# Side-chain replacements in a minibinder for a bacterial carrier domain

The target is a bacterial carrier domain-containing protein, possibly just one domain of it. Its binding site spans helices and loops, with a tryptophan and other nonpolar side chains bordered by charged ones.

Target sequence: MAISSETENRVLRVIAANVAEIMPNVDASAVSIDGRLADYGCNSIDRADIVWKTLEDLQLEIPVVEFSGVSDIRGLTELLCRHLEAR

Starting binder, 94 residues: SRERLEKYKRLAKSAVKALKAELRKKIKEHPDNEVLKEYLEVLENSDDIEELLEAYEEYSGKLFAEGEVDEYEEVLIYAAFYAKALRKVKKEMQ

Predicted starting complex, target first:
Amino acid sequence: MAISSETENRVLRVIAANVAEIMPNVDASAVSIDGRLADYGCNSIDRADIVWKTLEDLQLEIPVVEFSGVSDIRGLTELLCRHLEAR
Amino acid sequence: SRERLEKYKRLAKSAVKALKAELRKKIKEHPDNEVLKEYLEVLENSDDIEELLEAYEEYSGKLFAEGEVDEYEEVLIYAAFYAKALRKVKKEMQ
Repeated sequence: MAISSETENRVLRVIAANVAEIMPNVDASAVSIDGRLADYGCNSIDRADIVWKTLEDLQLEIPVVEFSGVSDIRGLTELLCRHLEAR
Repeated sequence: SRERLEKYKRLAKSAVKALKAELRKKIKEHPDNEVLKEYLEVLENSDDIEELLEAYEEYSGKLFAEGEVDEYEEVLIYAAFYAKALRKVKKEMQ
């Protein structure tokens, strides 16, 4: 897994910004890579919205089945990074 | 644009495919939950945007009302995803 920390930090910042935009009273700085979206009060619709917006911000298109088993923000970050570095 | 329309169609198809697989899994785990079976039946027998959006509202709403908990989380996420994609398709077709 040869993901650059620069790409990882970029993806995490985008995820955190989107969590804060969609969830009232959540600061982007409070979003931990080891957290789950549920930890921030996100229901399934909020989580779909966050993922959708993050994909748009990063200009990514990923088959939905690849999100299966992604349980925390670290897993989401790593998945998105792999697609970014694959071009 | 035409590229965005095709993108949203692909995303909807991808989400519906993932949802069907997850519903089959959950039906085995919860054979007494008829909502799961009814949702799958619509998804297997319809490609109509309006029917699929109506199914989302009815069946995901029922599963959400049963308790939006970890058990149906992936079902609800995939359902929300295809619904969002199909609404974008409708908007692009106007």

Every structure and binding outcome here is a computational prediction, not a measurement. The binder meets the target mainly through its first and fourth helices. Each candidate is made from and compared with the current lead, initially the starting binder, and a replacement carries forward only where stated.

## F81→D

Q: Binder F81, on helix 4, rests against target A48, V51, W52, L55 and V64. Does F81→D leave affinity intact?

A: No, predicted affinity drops sharply, and no reliable bound arrangement emerges. A short, charged side chain probably cannot cover this nonpolar patch and is costly to bury there.

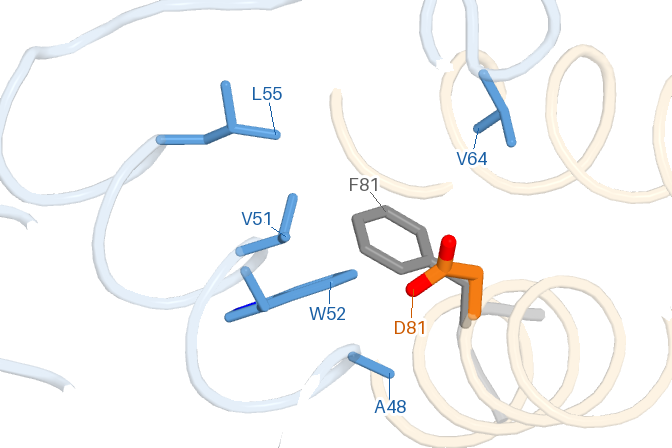
F81→D laid onto the earlier pose, with the old side chain gray, the new one orange, and target A48, V51, W52, L55 and V64 blue. Here and below, any dashes link polar atoms that lie close in one sampled model; only those that persist from model to model count as bonds in the text.

## E73→R

Q: Binder E73, in a loop, forms a salt bridge with target R47. Is the E73→R candidate a better binder than the current lead?

A: No, they are predicted to be on par. R73 touches the like-charged target R47 and makes a backbone hydrogen bond to target S44. That bond may offset the repulsion, or the salt bridge may matter little.

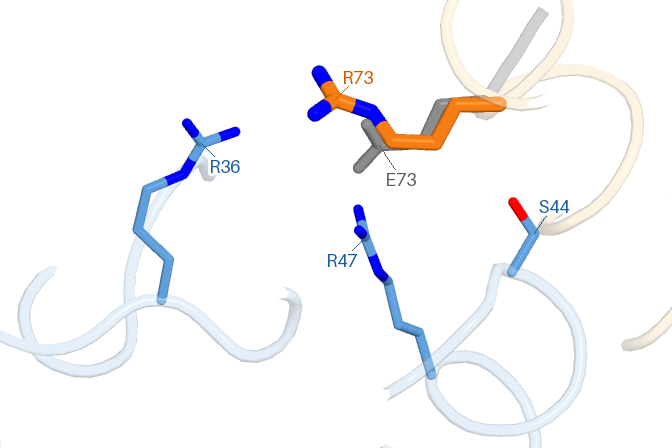
E73→R beside target R36, S44 and R47.

## E73→D

Q: E73→D shortens the binder's loop acid that pairs with target R47. Would you estimate that it improves, impairs or maintains binding?

A: It likely improves binding, and this candidate becomes the current lead. D73 makes the same salt bridge, so the contacts do not explain the gain.

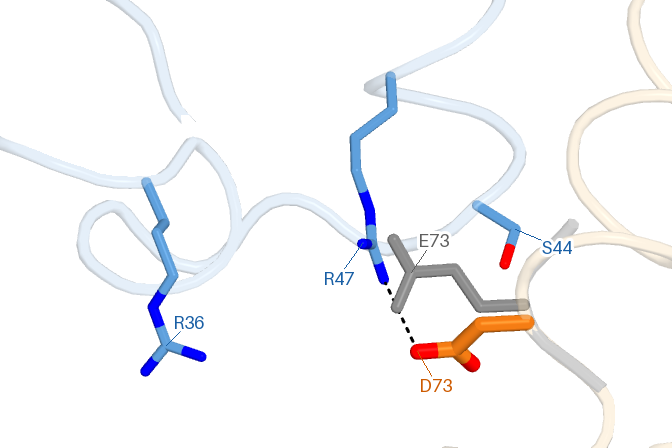
E73→D beside target R36, S44 and R47.

## F81→M

Q: In the current lead, F81 touches target A48, V51, W52 and V64. Does F81→M make this a better binder?

A: No, it is predicted to make a far worse one. M81 keeps the other partners but loses target W52. Binder A80 also leaves target I45, and new contacts elsewhere do not compensate. A flexible nonpolar chain seems a poor substitute for a broad ring.

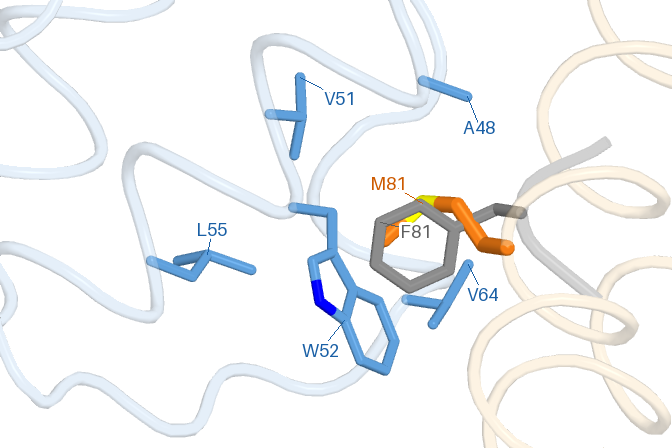
F81→M among target A48, V51, W52, L55 and V64.

## A85→E

Q: Binder A85, on helix 4, lies against target W52. What would you expect A85→E to do to binding strength, if anything?

A: The expected effect is severe weakening, with no dependable placement of the binder. There is probably no room for a longer, charged side chain against the tryptophan.

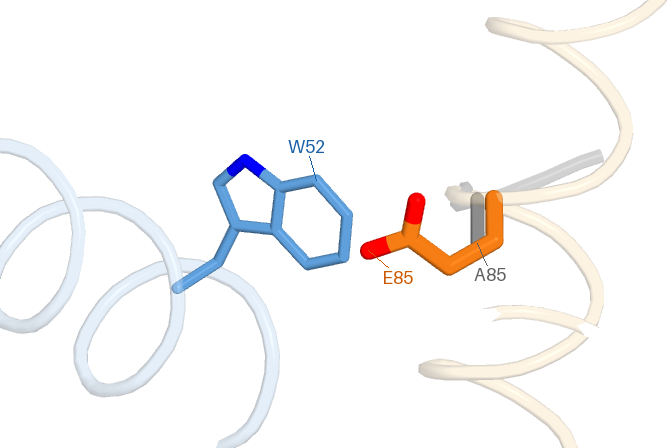
A85→E next to target W52.

## A18→I

Q: Binder A18, on helix 1, contacts target V64. Is affinity preserved after A18→I?

A: No, modelled affinity falls steeply. I18 touches target V65 instead, while binder K88 gains a salt bridge with target E56. The branched side chain may keep helix 1 from seating closely against the target loop.

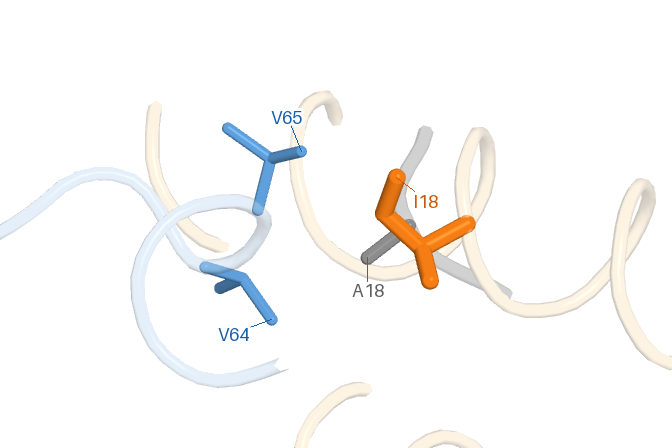
A18→I near target V64 and V65.

## Y8→V

Q: Binder Y8, on helix 1, leans on target W52. Does the Y8→V candidate bind better than the current lead?

A: No, it is computed to be a much poorer binder. V8 makes no lasting contact with the target. Valine is probably too short to reach the tryptophan as the ring does.

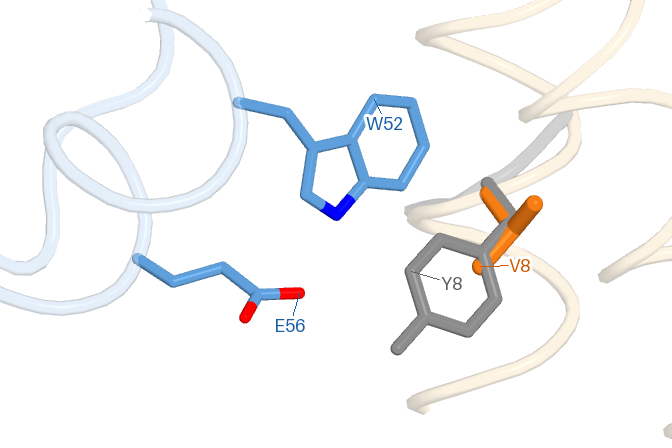
Y8→V with target W52 and E56.

## A15→R

Q: Binder A15, on helix 1, only grazes target V64. Is A15→R likely to improve, impair or maintain binding?

A: It is predicted to impair binding greatly, and no trustworthy complex forms. Despite alanine's light contact, the space is probably too tight for arginine.

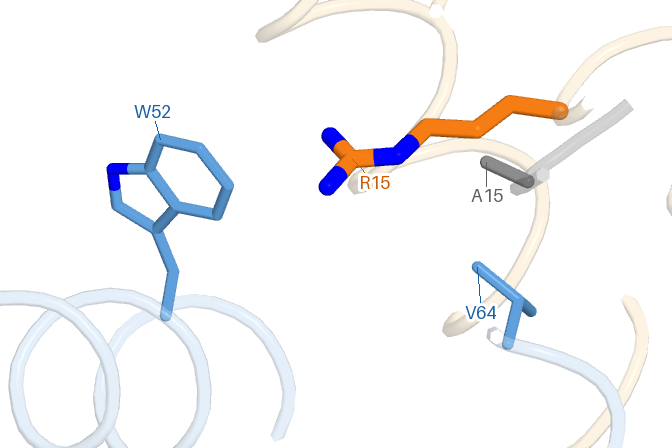
A15→R with target W52 and V64.

## S14→E

Q: Binder S14, on helix 1, touches target V64 and hydrogen-bonds to its backbone. Does S14→E make a better binder?

A: No, predicted binding is about the same. E14 gives up both interactions and lies against target P63, while binder L11 gains contact with target E61. The serine's hydrogen bond appears replaceable.

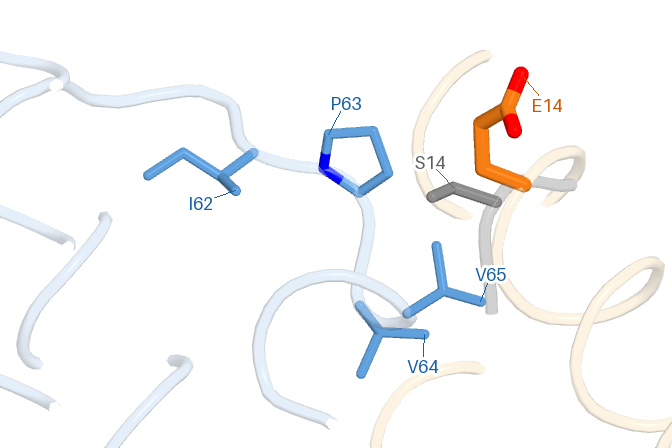
S14→E along target I62, P63, V64 and V65.

## Y78→F

Q: Binder Y78, on helix 4, sits against target V64. How, if at all, would you expect Y78→F to change binding strength?

A: It is expected to strengthen binding, and F78 joins D73 in the current lead. The ring keeps target V64 and adds target S68. Binder E71 now meets target N43 and shares a backbone hydrogen bond with target S44, although binder D73 loses its salt bridge. Removing the hydroxyl may let the ring settle closer without burying a polar group.

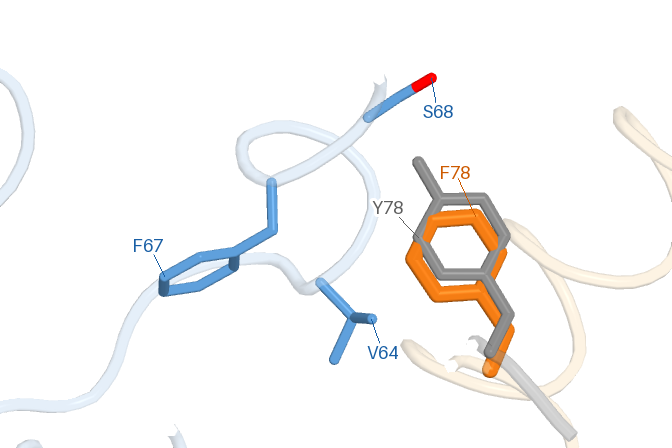
Y78→F beside target V64, F67 and S68.

## A15→L

Q: Binder A15 now rests on target V64. Does A15→L leave affinity intact?

A: No, computed affinity drops a long way. L15 still touches target V64, but along binder helix 1, Y8 loses target W52, R10 loses its salt bridge with target E61, and S14 loses its hydrogen bond. Together with the arginine result, this suggests that bulk here displaces the helix, whatever the charge.

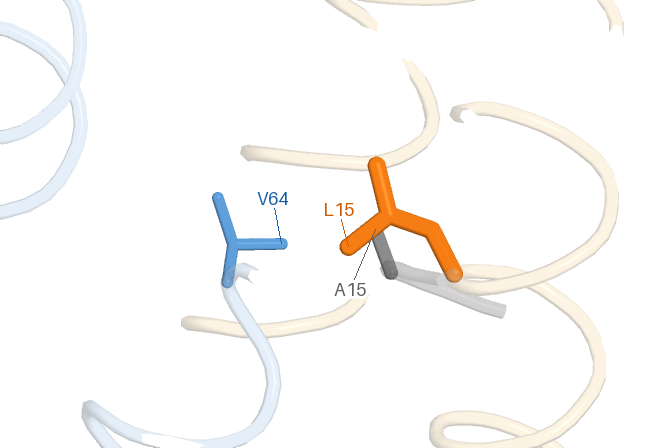
A15→L next to target V64.

## K88→R

Q: Binder K88, on helix 4, lies along target W52. Is the K88→R candidate a better binder than the current lead?

A: No, the predictions put them about level. R88 keeps the tryptophan contact and adds a salt bridge with target E56, while binder Y72 loses target A38. The charge pair may be too exposed to water to add much.

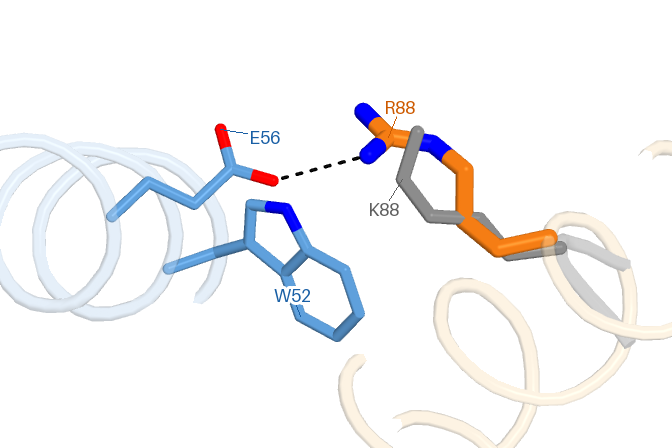
K88→R with target W52 and E56.

## Y8→F

Q: Y8→F removes the hydroxyl from a binder ring that contacts target W52. Do you estimate improved, impaired or maintained binding?

A: Binding is predicted to be maintained. F8 stays on the tryptophan while contacts elsewhere come and go. Given the valine result, the ring seems to matter and the hydroxyl does not.

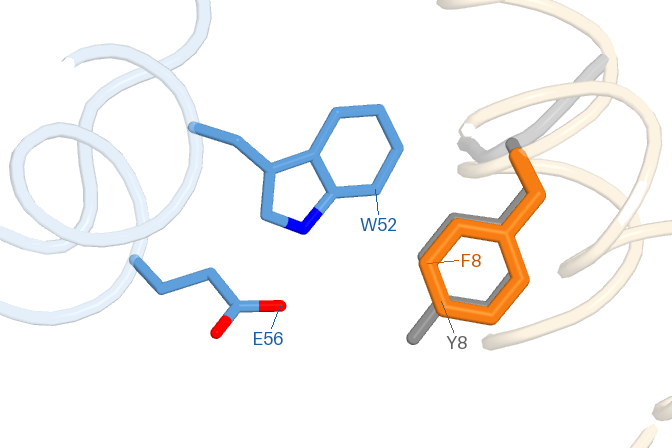
Y8→F with target W52 and E56.

## I77→F

Q: Binder I77, on helix 4, contacts target S44, R47 and A48. Does I77→F make this a better binder?

A: Yes, it is predicted to, and F77 is carried into the current lead. On the target, the ring leaves S44, keeps R47 and A48, and reaches V51 and F67. Binder E74 gains a salt bridge with target R47, and binder F81 regains target L55. The larger ring probably fills nonpolar space beyond isoleucine's reach.

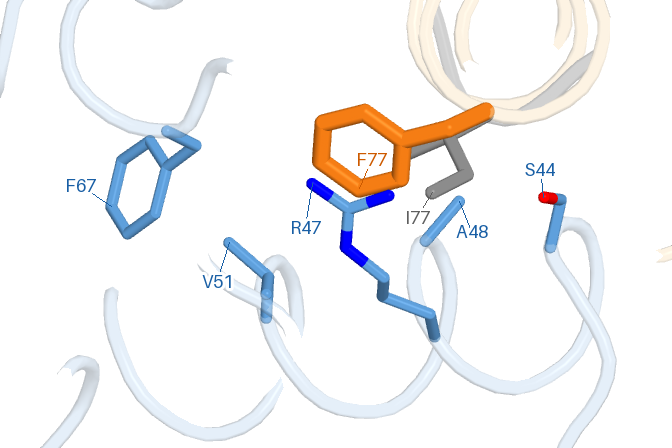
I77→F among target S44, R47, A48, V51 and F67.

## K7→R

Q: Binder K7, on helix 1, just brushes target E61. What, if anything, should K7→R do to binding strength?

A: Next to nothing, by prediction. R7 forms a salt bridge with target E61 and a hydrogen bond to the backbone of target L60. At the edge of the interface, these may merely replace interactions with water.

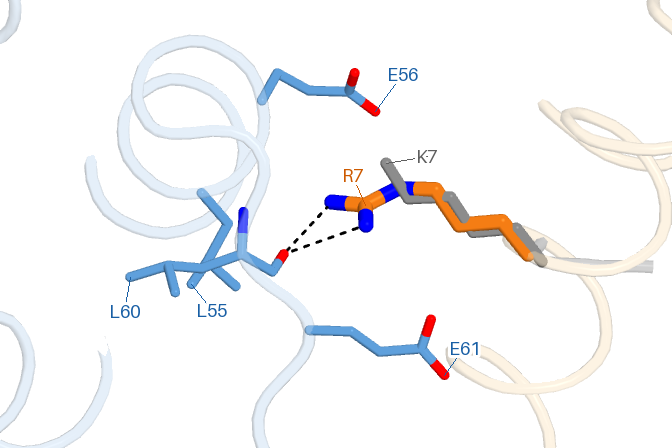
K7→R near target L55, E56, L60 and E61.

## E74→H

Q: Binder E74, on helix 4, forms a salt bridge with target R47 and hydrogen-bonds to the backbone of target G69. Does affinity stay intact with E74→H?

A: No, predicted affinity drops. H74 instead touches target S68 and hydrogen-bonds to its backbone, while binder F81 loses target V51. The likely cost is the carboxylate, which links the target's arginine and neighbouring loop.

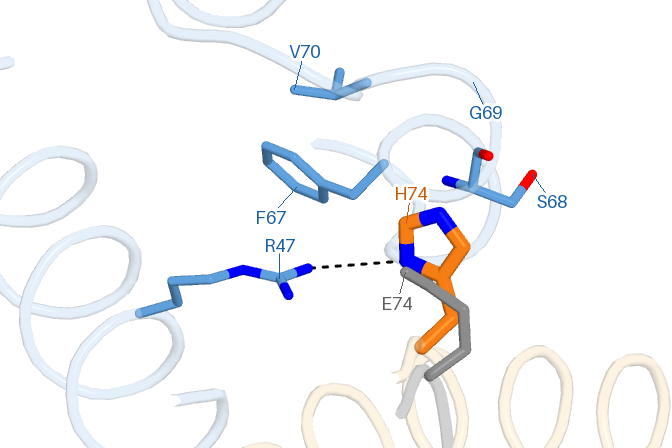
E74→H beside target R47, F67, S68, G69 and V70.

## E73→D, Y78→F and I77→F together

The best design overall carries these three replacements. It is predicted to bind far better than the start, with a confidently modelled interface.

Final sequence: SRERLEKYKRLAKSAVKALKAELRKKIKEHPDNEVLKEYLEVLENSDDIEELLEAYEEYSGKLFAEGEVDEYDEVLFFAAFYAKALRKVKKEMQ

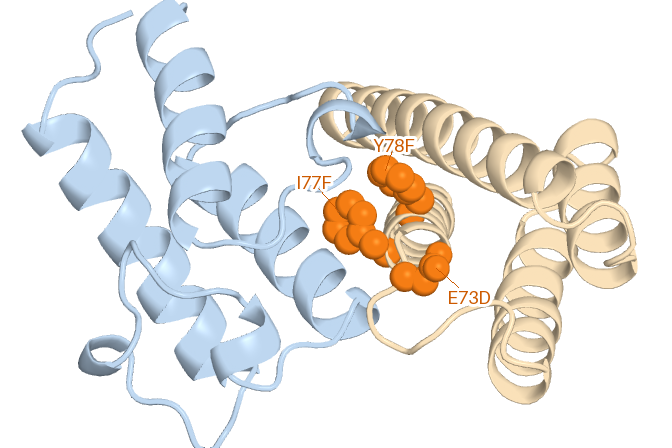
The final complex, with the target pale blue, the binder pale orange, and binder D73, F77 and F78 as orange spheres.

## What this target wants from a binder

The predictions favor an aromatic core on binder helix 4: F77 against target R47, A48, V51 and F67, F78 against target V64 and S68, and F81 across target A48, V51, W52, L55 and V64. Neither aspartate nor methionine substitutes at binder position 81. On helix 1, position 8 needs a ring, tyrosine or phenylalanine, to meet target W52.

They also favor alanine at binder positions 15, 18 and 85, close to target V64, V65 and W52. Avoid bulk there, since every larger side chain tried sharply lowers predicted binding.

Around this core, the predictions prefer aspartate at binder position 73, although its salt bridge does not persist, and glutamate over histidine at 74. Binder R10 and K84 pair with target E61 and D49, but their contributions are untested. Extra salt bridges from binder positions 7 and 88 bring no clear predicted benefit.